The target is a DUF2783 domain-containing protein from Alphaproteobacteria.

Target sequence: MTLRLDPNLADPDGFYAAIVRANDGLSEDQSQNFALRLVFLLANQISDAAVLEACVAEAAKPYTGASPQ

Starting antibody Fv, with heavy chain (HC) and light chain (LC) each numbered sequentially: VH: QVQLQQSGPRLVRPSQTLSLTCAISGDSIGSKPATLSWIRQSPSRGLEWLGRTYPLLFQYDDYAVSVKSRITVNPDTSRNQFTLQLNSVTPEDTALYYCARVEWPKNEKERKRHYWGQGTLVTVSS VL: QSALTQPASVSGSPGQSITISCTGTSSDIGLFDYVSWYQQHPDKAPKVLLYEVSKRPSGVSSRFSGSKSGNTASLTISGLQAEDQADYHCSSHLSGGQIVFGGGTKLTVL

The predicted pose of the binder on its target:
């Protein structure tokens, strides 16, 4: 299964603004918890385990280390 | 105070890659919610939005349909700058190029802040 | 050929109010409230006057106001002054976040 990586949101600015406003006044710990909670709320809309696992793998790529280079 | 300083070549040959840099001073590139954009202007086409990146949203970059196959916008946090790369240029890419940063308000009582670079005139010619 | 239609030029005398229109479709101006207006003096970068139809950034005079009805957005400049002589551009979002501009309007202060 191939992940969609190109932009696909109808209103990216509106969603970004909502996230920014929701984080107003939150501590670093609260912001982290908010992000994890939001991830699970969104993941629940997808539900397909193979897709979700692919998303986690893609999100982890910048941190998973060695490049062949 | 935030300032955007552009640099890059004035003349590029057809089929080459146009590369422009926008350096940010007065704040770091990823310190707050923002968009970083490139816009160009020519007499024949007017203002054209080319693309944007959301530095806090890793890998969510939007590009104008007309250039999507040839364009990349790259933030560089270590140098506090972002770049435009436009491949395979033609004379129709001759324009005045602007970089821009828009900072998002944290609440409804605040307003967006807008910053523009000074402009870089790029001519694409043999 | 711009995606948004503006008059090519408008003129007014000092002290008057003038209005510049920006007409699009239900797929841009009619879809969202993401209309922006820019003022551009010769050899200068555009300056944002209004965003989200009617919001003024800090430092922009209250003489500049904006509105939208259906697929048409309007910029109104009241109390026209000589320094208002410039080009004025509008922009809007499409679904998916693409941004389109009008062709620009040259304002002459008589």

Every structure and binding outcome described here is a computational prediction, not a measurement.

## Variant 1: LC Y34T

In the starting design, LC Tyr34 of CDR-L1 rests against target Asp11 and hydrogen-bonds to both that residue and the Gly14 backbone. Y34T scores below the start, which remains the incumbent. No reliable binding pose emerges; threonine is probably too short to reach both partners.

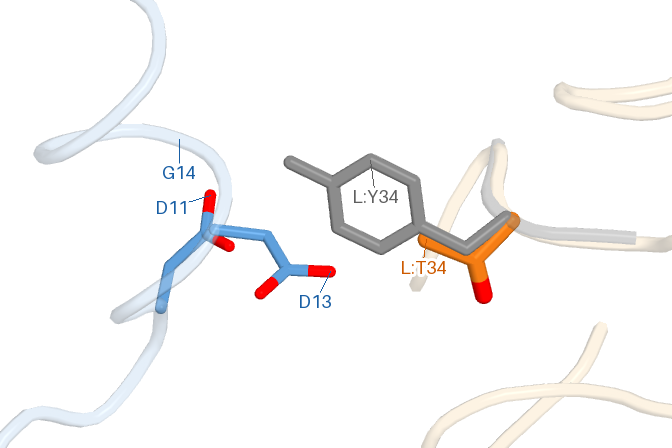
LC Y34T overlaid on the earlier pose, with the old side chain gray, the new one orange, and target Asp11, Asp13 and Gly14 blue. The close-ups each come from a single predicted structure, whose polar contacts are dashed; only those that persist from model to model count as bonds in the text.

## Variant 2: HC R52N, HC E108R, LC F32I

HC Arg52 (CDR-H2) grazes target Asp13, HC Glu108 (CDR-H3) forms a salt bridge with target Arg21, and LC Phe32 (CDR-L1) lies against target Asp11. The variant is predicted to bind more weakly than the incumbent. Its pose is uncertain. The charge reversal could repel target Arg21, but that effect is not isolated.

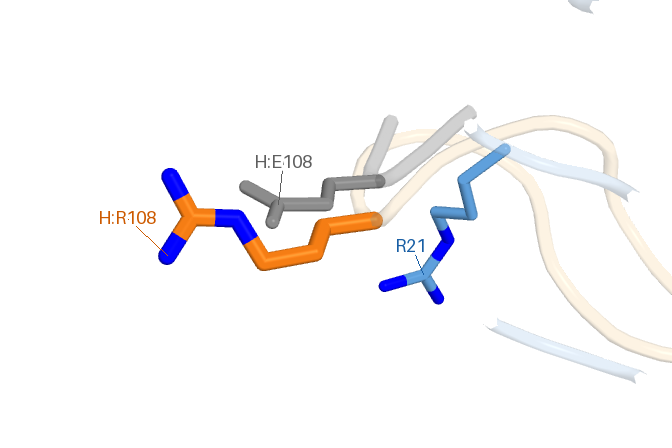
HC E108R overlaid on the earlier pose beside target Arg21.

## Variant 3: HC Y54K, HC L56V, HC W104N

In CDR-H2, HC Tyr54 hydrogen-bonds to target Asp13 and touches Tyr16, while HC Leu56 has no consistent partner. HC Trp104 (CDR-H3) covers target Asp13, Tyr16 and Ala17. This combination scores below the incumbent and cannot be placed reliably. Removing two aromatic rings plausibly weakens packing against the target helix.

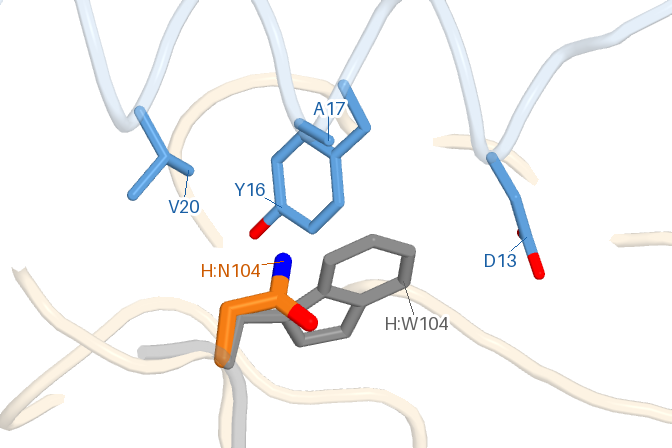
HC W104N overlaid on the earlier pose with target Asp13, Tyr16, Ala17 and Val20.

## Variant 4: LC G96Y

LC Gly96 in CDR-L3 shares a backbone-to-backbone hydrogen bond with target Ala10. G96Y is predicted to bind more tightly and becomes the incumbent. Tyrosine keeps that bond and lies along target loop residues Asn8, Leu9 and Ala10, added packing that likely explains the gain. Target Asp13 also gains a salt bridge with HC Arg52, a hydrogen bond with LC His93 and contact with LC Tyr34, while HC Asp62 leaves target Pro7.

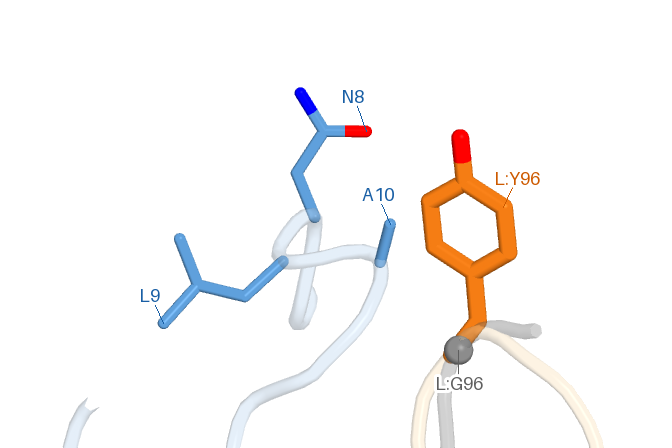
LC G96Y beside target Asn8, Leu9 and Ala10.

## Variant 5: HC R52N

HC Arg52, now salt-bridged to target Asp13, is mutated alone. The variant scores far below the incumbent and has no dependable pose. Asparagine is shorter and neutral, so it probably leaves the aspartate's charge poorly compensated.

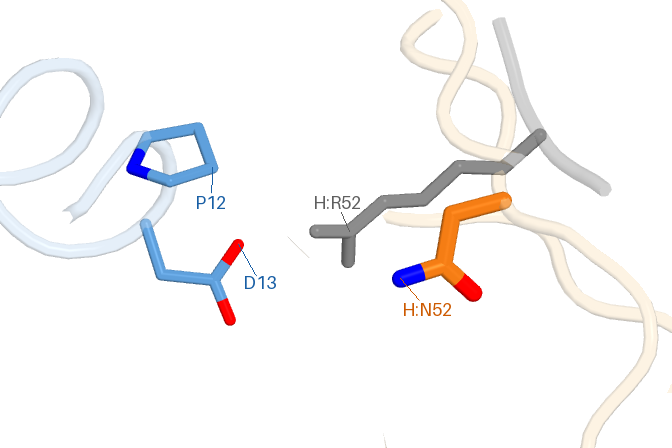
HC R52N near target Pro12 and Asp13.

## Variant 6: LC Y96R

Arginine replaces the LC tyrosine that lines target Asn8, Leu9 and Ala10. Predicted binding is weaker than the incumbent's. The new contacts cannot be assigned, but a flexible, charged side chain may fit this loop less well than a flat ring.

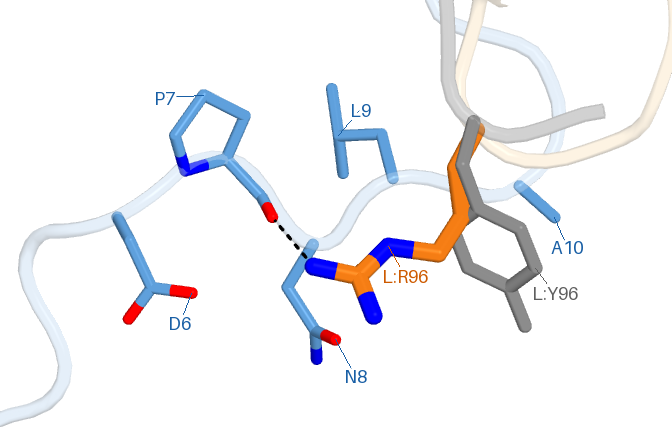
LC Y96R beside the target loop from Asp6 to Ala10.

## Variant 7: HC P33W, HC R52K, HC P105L

HC Pro33 (CDR-H1) contacts target Tyr16 and Val20, HC Arg52 pairs with target Asp13, and HC Pro105 (CDR-H3) brushes target Val20. Together, the mutations score below the incumbent. HC Trp33 adds target Ile19 and the other two positions keep their partners, but LC Tyr34 and His93 lose their contacts with target Asp13, and HC Arg111 nears the like-charged target Arg21. These indirect changes may outweigh the added packing.

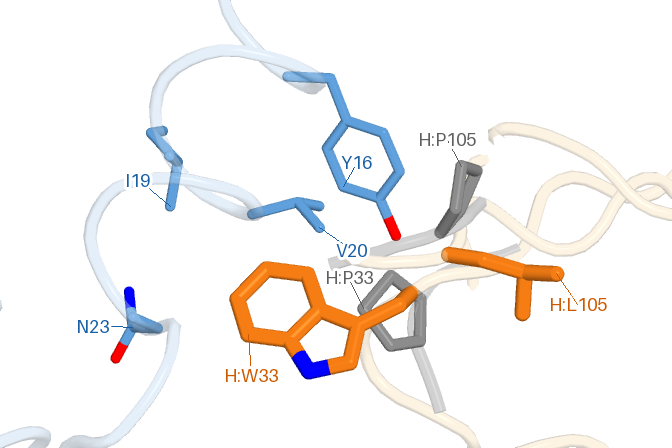
HC P33W and P105L with target Tyr16, Ile19, Val20 and Asn23.

## Variant 8: HC P55I

HC Pro55 in CDR-H2 has no persistent target contact. P55I scores above the incumbent and is carried forward. The HC Ile55 backbone hydrogen-bonds to target Tyr16, and HC Tyr54 reaches target Pro12. Removing proline may let the loop settle more favorably, even though HC Arg52 and LC His93 lose their bonds to target Asp13 and HC Leu57 leaves target Tyr16.

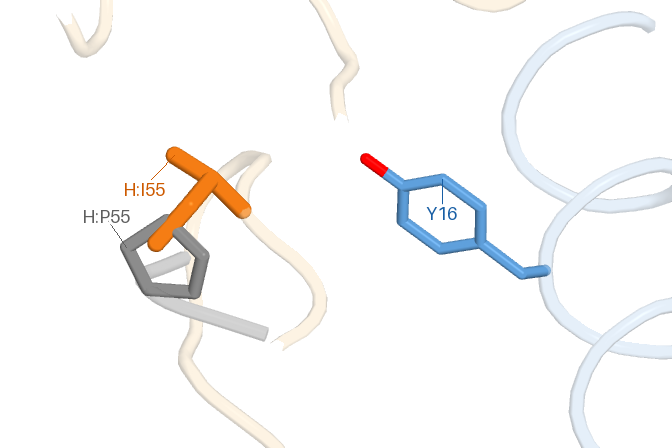
HC P55I beside target Tyr16.

## Variant 9: HC Y54M, HC Y60L, LC F32K

HC Tyr54 contacts target Pro12, Asp13 and Tyr16, and LC Phe32 contacts target Asp11. HC Tyr60 (CDR-H2) sits against target Pro7, Leu9 and Pro12 and hydrogen-bonds to the Asn8 and Leu9 backbone. The variant is predicted to bind more weakly. HC Met54 retains only target Tyr16, HC Leu60 retains only target Leu9, and LC Lys32 switches to a hydrogen bond with the target Ala10 backbone. Lost aromatic packing probably outweighs gains elsewhere, including restored bonds to target Asp13.

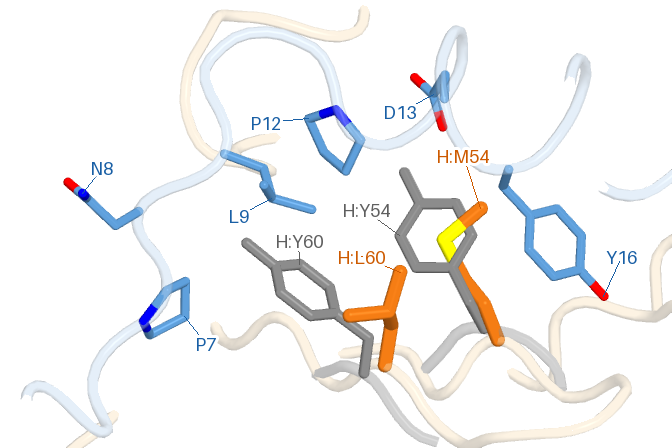
HC Y60L and Y54M with target Pro7, Asn8, Leu9, Pro12, Asp13 and Tyr16.

## Variant 10: HC Y54P

Proline replaces HC Tyr54, which lies against target Pro12 and Tyr16 and hydrogen-bonds to Asp13. The result scores far below the incumbent, with no trustworthy pose. Proline removes the aromatic surface and may also distort CDR-H2.

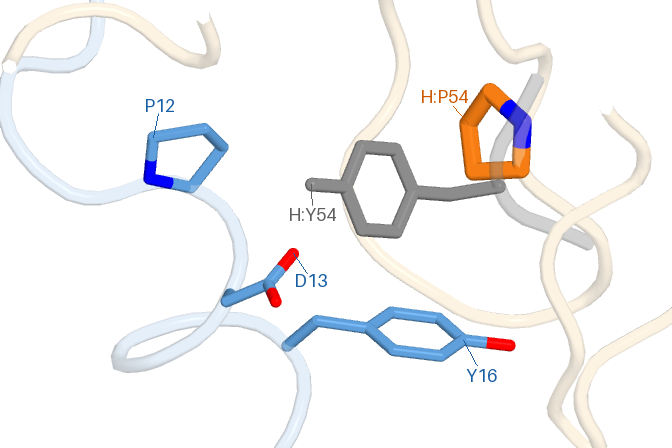
HC Y54P overlaid on the earlier pose with target Pro12, Asp13 and Tyr16.

## Variant 11: HC Y54F, HC N107S, LC S95R

HC Tyr54 bonds to target Asp13, whereas HC Asn107 (CDR-H3) and LC Ser95 (CDR-L3) only skim target Asp24 and Ala10, respectively. Predicted to bind more tightly, this variant becomes the incumbent. HC Phe54 loses the hydrogen bond but stays against target Pro12 and Tyr16, and the other two positions remain marginal. HC Arg52 regains its salt bridge, and HC Lys106 meets target Val20 and Asn23. The hydroxyl appears dispensable, although no single mutation can be credited.

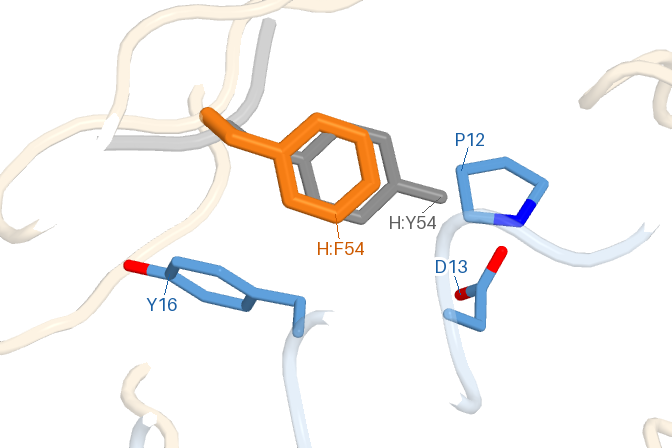
HC Y54F with target Pro12, Asp13 and Tyr16.

## Variant 12: HC I55V, LC R95G, LC Y96R

HC Ile55 bonds through its backbone to target Tyr16, LC Arg95 grazes target Ala10, and LC Tyr96 lines target Asn8 to Ala10. The variant scores far below the incumbent. The pose shifts: HC Val55 and LC Gly95 hold no stable contact, LC Arg96 scarcely reaches target Ala10, and target Tyr16 trades HC Ala34 and Phe54 for CDR-H3 backbone partners. Given variant 6, Y96R likely contributes.

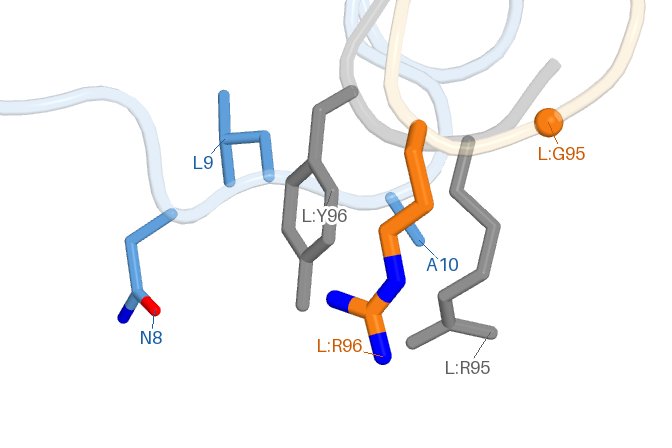
LC Y96R and R95G near target Asn8, Leu9 and Ala10.

## Variant 13: HC D61W

HC Asp61 in CDR-H2 makes only glancing contact with target Pro7. D61W scores above the incumbent and replaces it. Tryptophan packs against Pro7, whose nonpolar ring probably suits an indole better than a carboxylate.

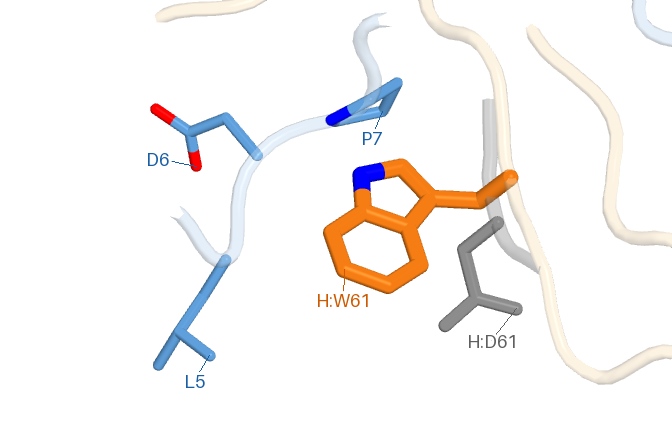
HC D61W beside target Leu5, Asp6 and Pro7.

## Variant 14: HC W104F

HC Trp104 covers target Asp13, Tyr16 and Ala17. W104F scores about level with the incumbent, so tryptophan stays. Phenylalanine keeps target Tyr16 and Ala17 and exchanges Asp13 for Val20, suggesting that either ring suits this helix face.

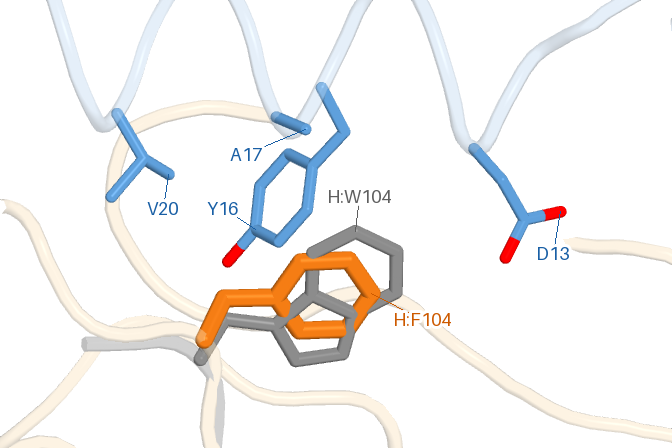
HC W104F with target Asp13, Tyr16, Ala17 and Val20.

## Variant 15: HC A34T

HC Ala34 in CDR-H1 hydrogen-bonds through its backbone to target Tyr16. Predicted binding is essentially unchanged, and the incumbent stands. Threonine keeps the bond, and HC Trp104 gains contact with target Val20. A backbone interaction plausibly tolerates either small side chain.

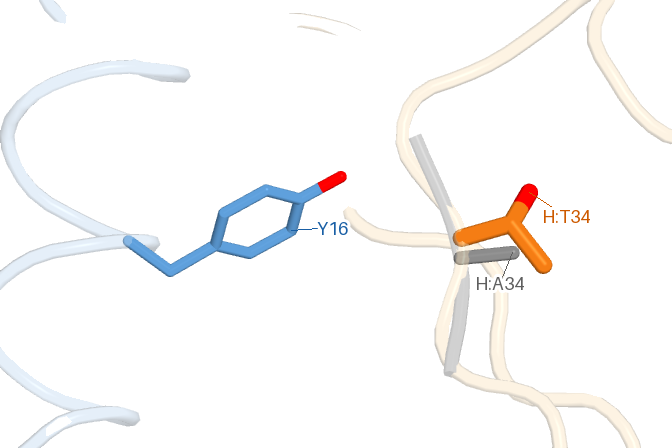
HC A34T beside target Tyr16.

## Design preferences of the target

Variant 13 is the best overall and scores far above the start, with moderate confidence in its predicted interface. It carries HC Y54F, P55I, D61W and N107S, plus LC S95R and G96Y.

Final sequence: VH: QVQLQQSGPRLVRPSQTLSLTCAISGDSIGSKPATLSWIRQSPSRGLEWLGRTFILLFQYWDYAVSVKSRITVNPDTSRNQFTLQLNSVTPEDTALYYCARVEWPKSEKERKRHYWGQGTLVTVSS VL: QSALTQPASVSGSPGQSITISCTGTSSDIGLFDYVSWYQQHPDKAPKVLLYEVSKRPSGVSSRFSGSKSGNTASLTISGLQAEDQADYHCSSHLRYGQIVFGGGTKLTVL

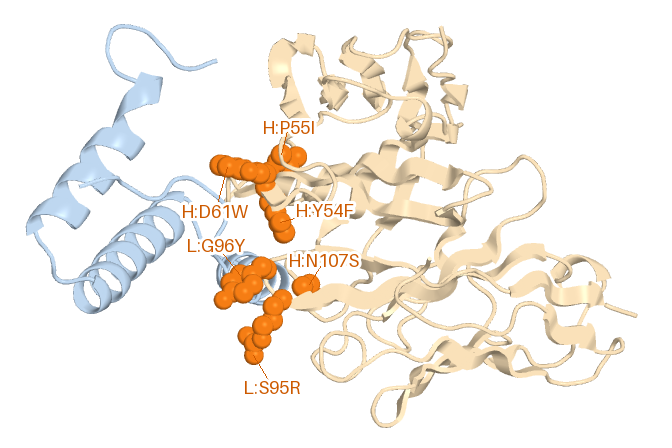
The final complex, with the target pale blue, the binder pale orange and side chains that differ from the start as orange spheres.

The predictions favor aromatic side chains along the target loop from Pro7 to Asp11: tryptophan at HC 61, phenylalanine at LC 32, and tyrosines that also form hydrogen bonds at HC 60, LC 34 and LC 96. Support for HC 60 and LC 32 comes only from combined mutations.

On the helix around target Tyr16, they favor aromatic rings at HC 54 and HC 104, with phenylalanine sufficient at either. Backbone hydrogen bonds come from HC 34, which accepts alanine or threonine, and HC 55, where isoleucine outscores proline. Among the charges, HC Arg52 opposite target Asp13 has the clearest support, while HC Glu108 opposite target Arg21 is plausible but untested alone.

The predictions disfavor replacing the interface rings with small, aliphatic or charged side chains, placing proline at HC 54 or 55, and exchanging HC Arg52 for a short, neutral residue. Additional positive charge near target Arg21 is probably also best avoided.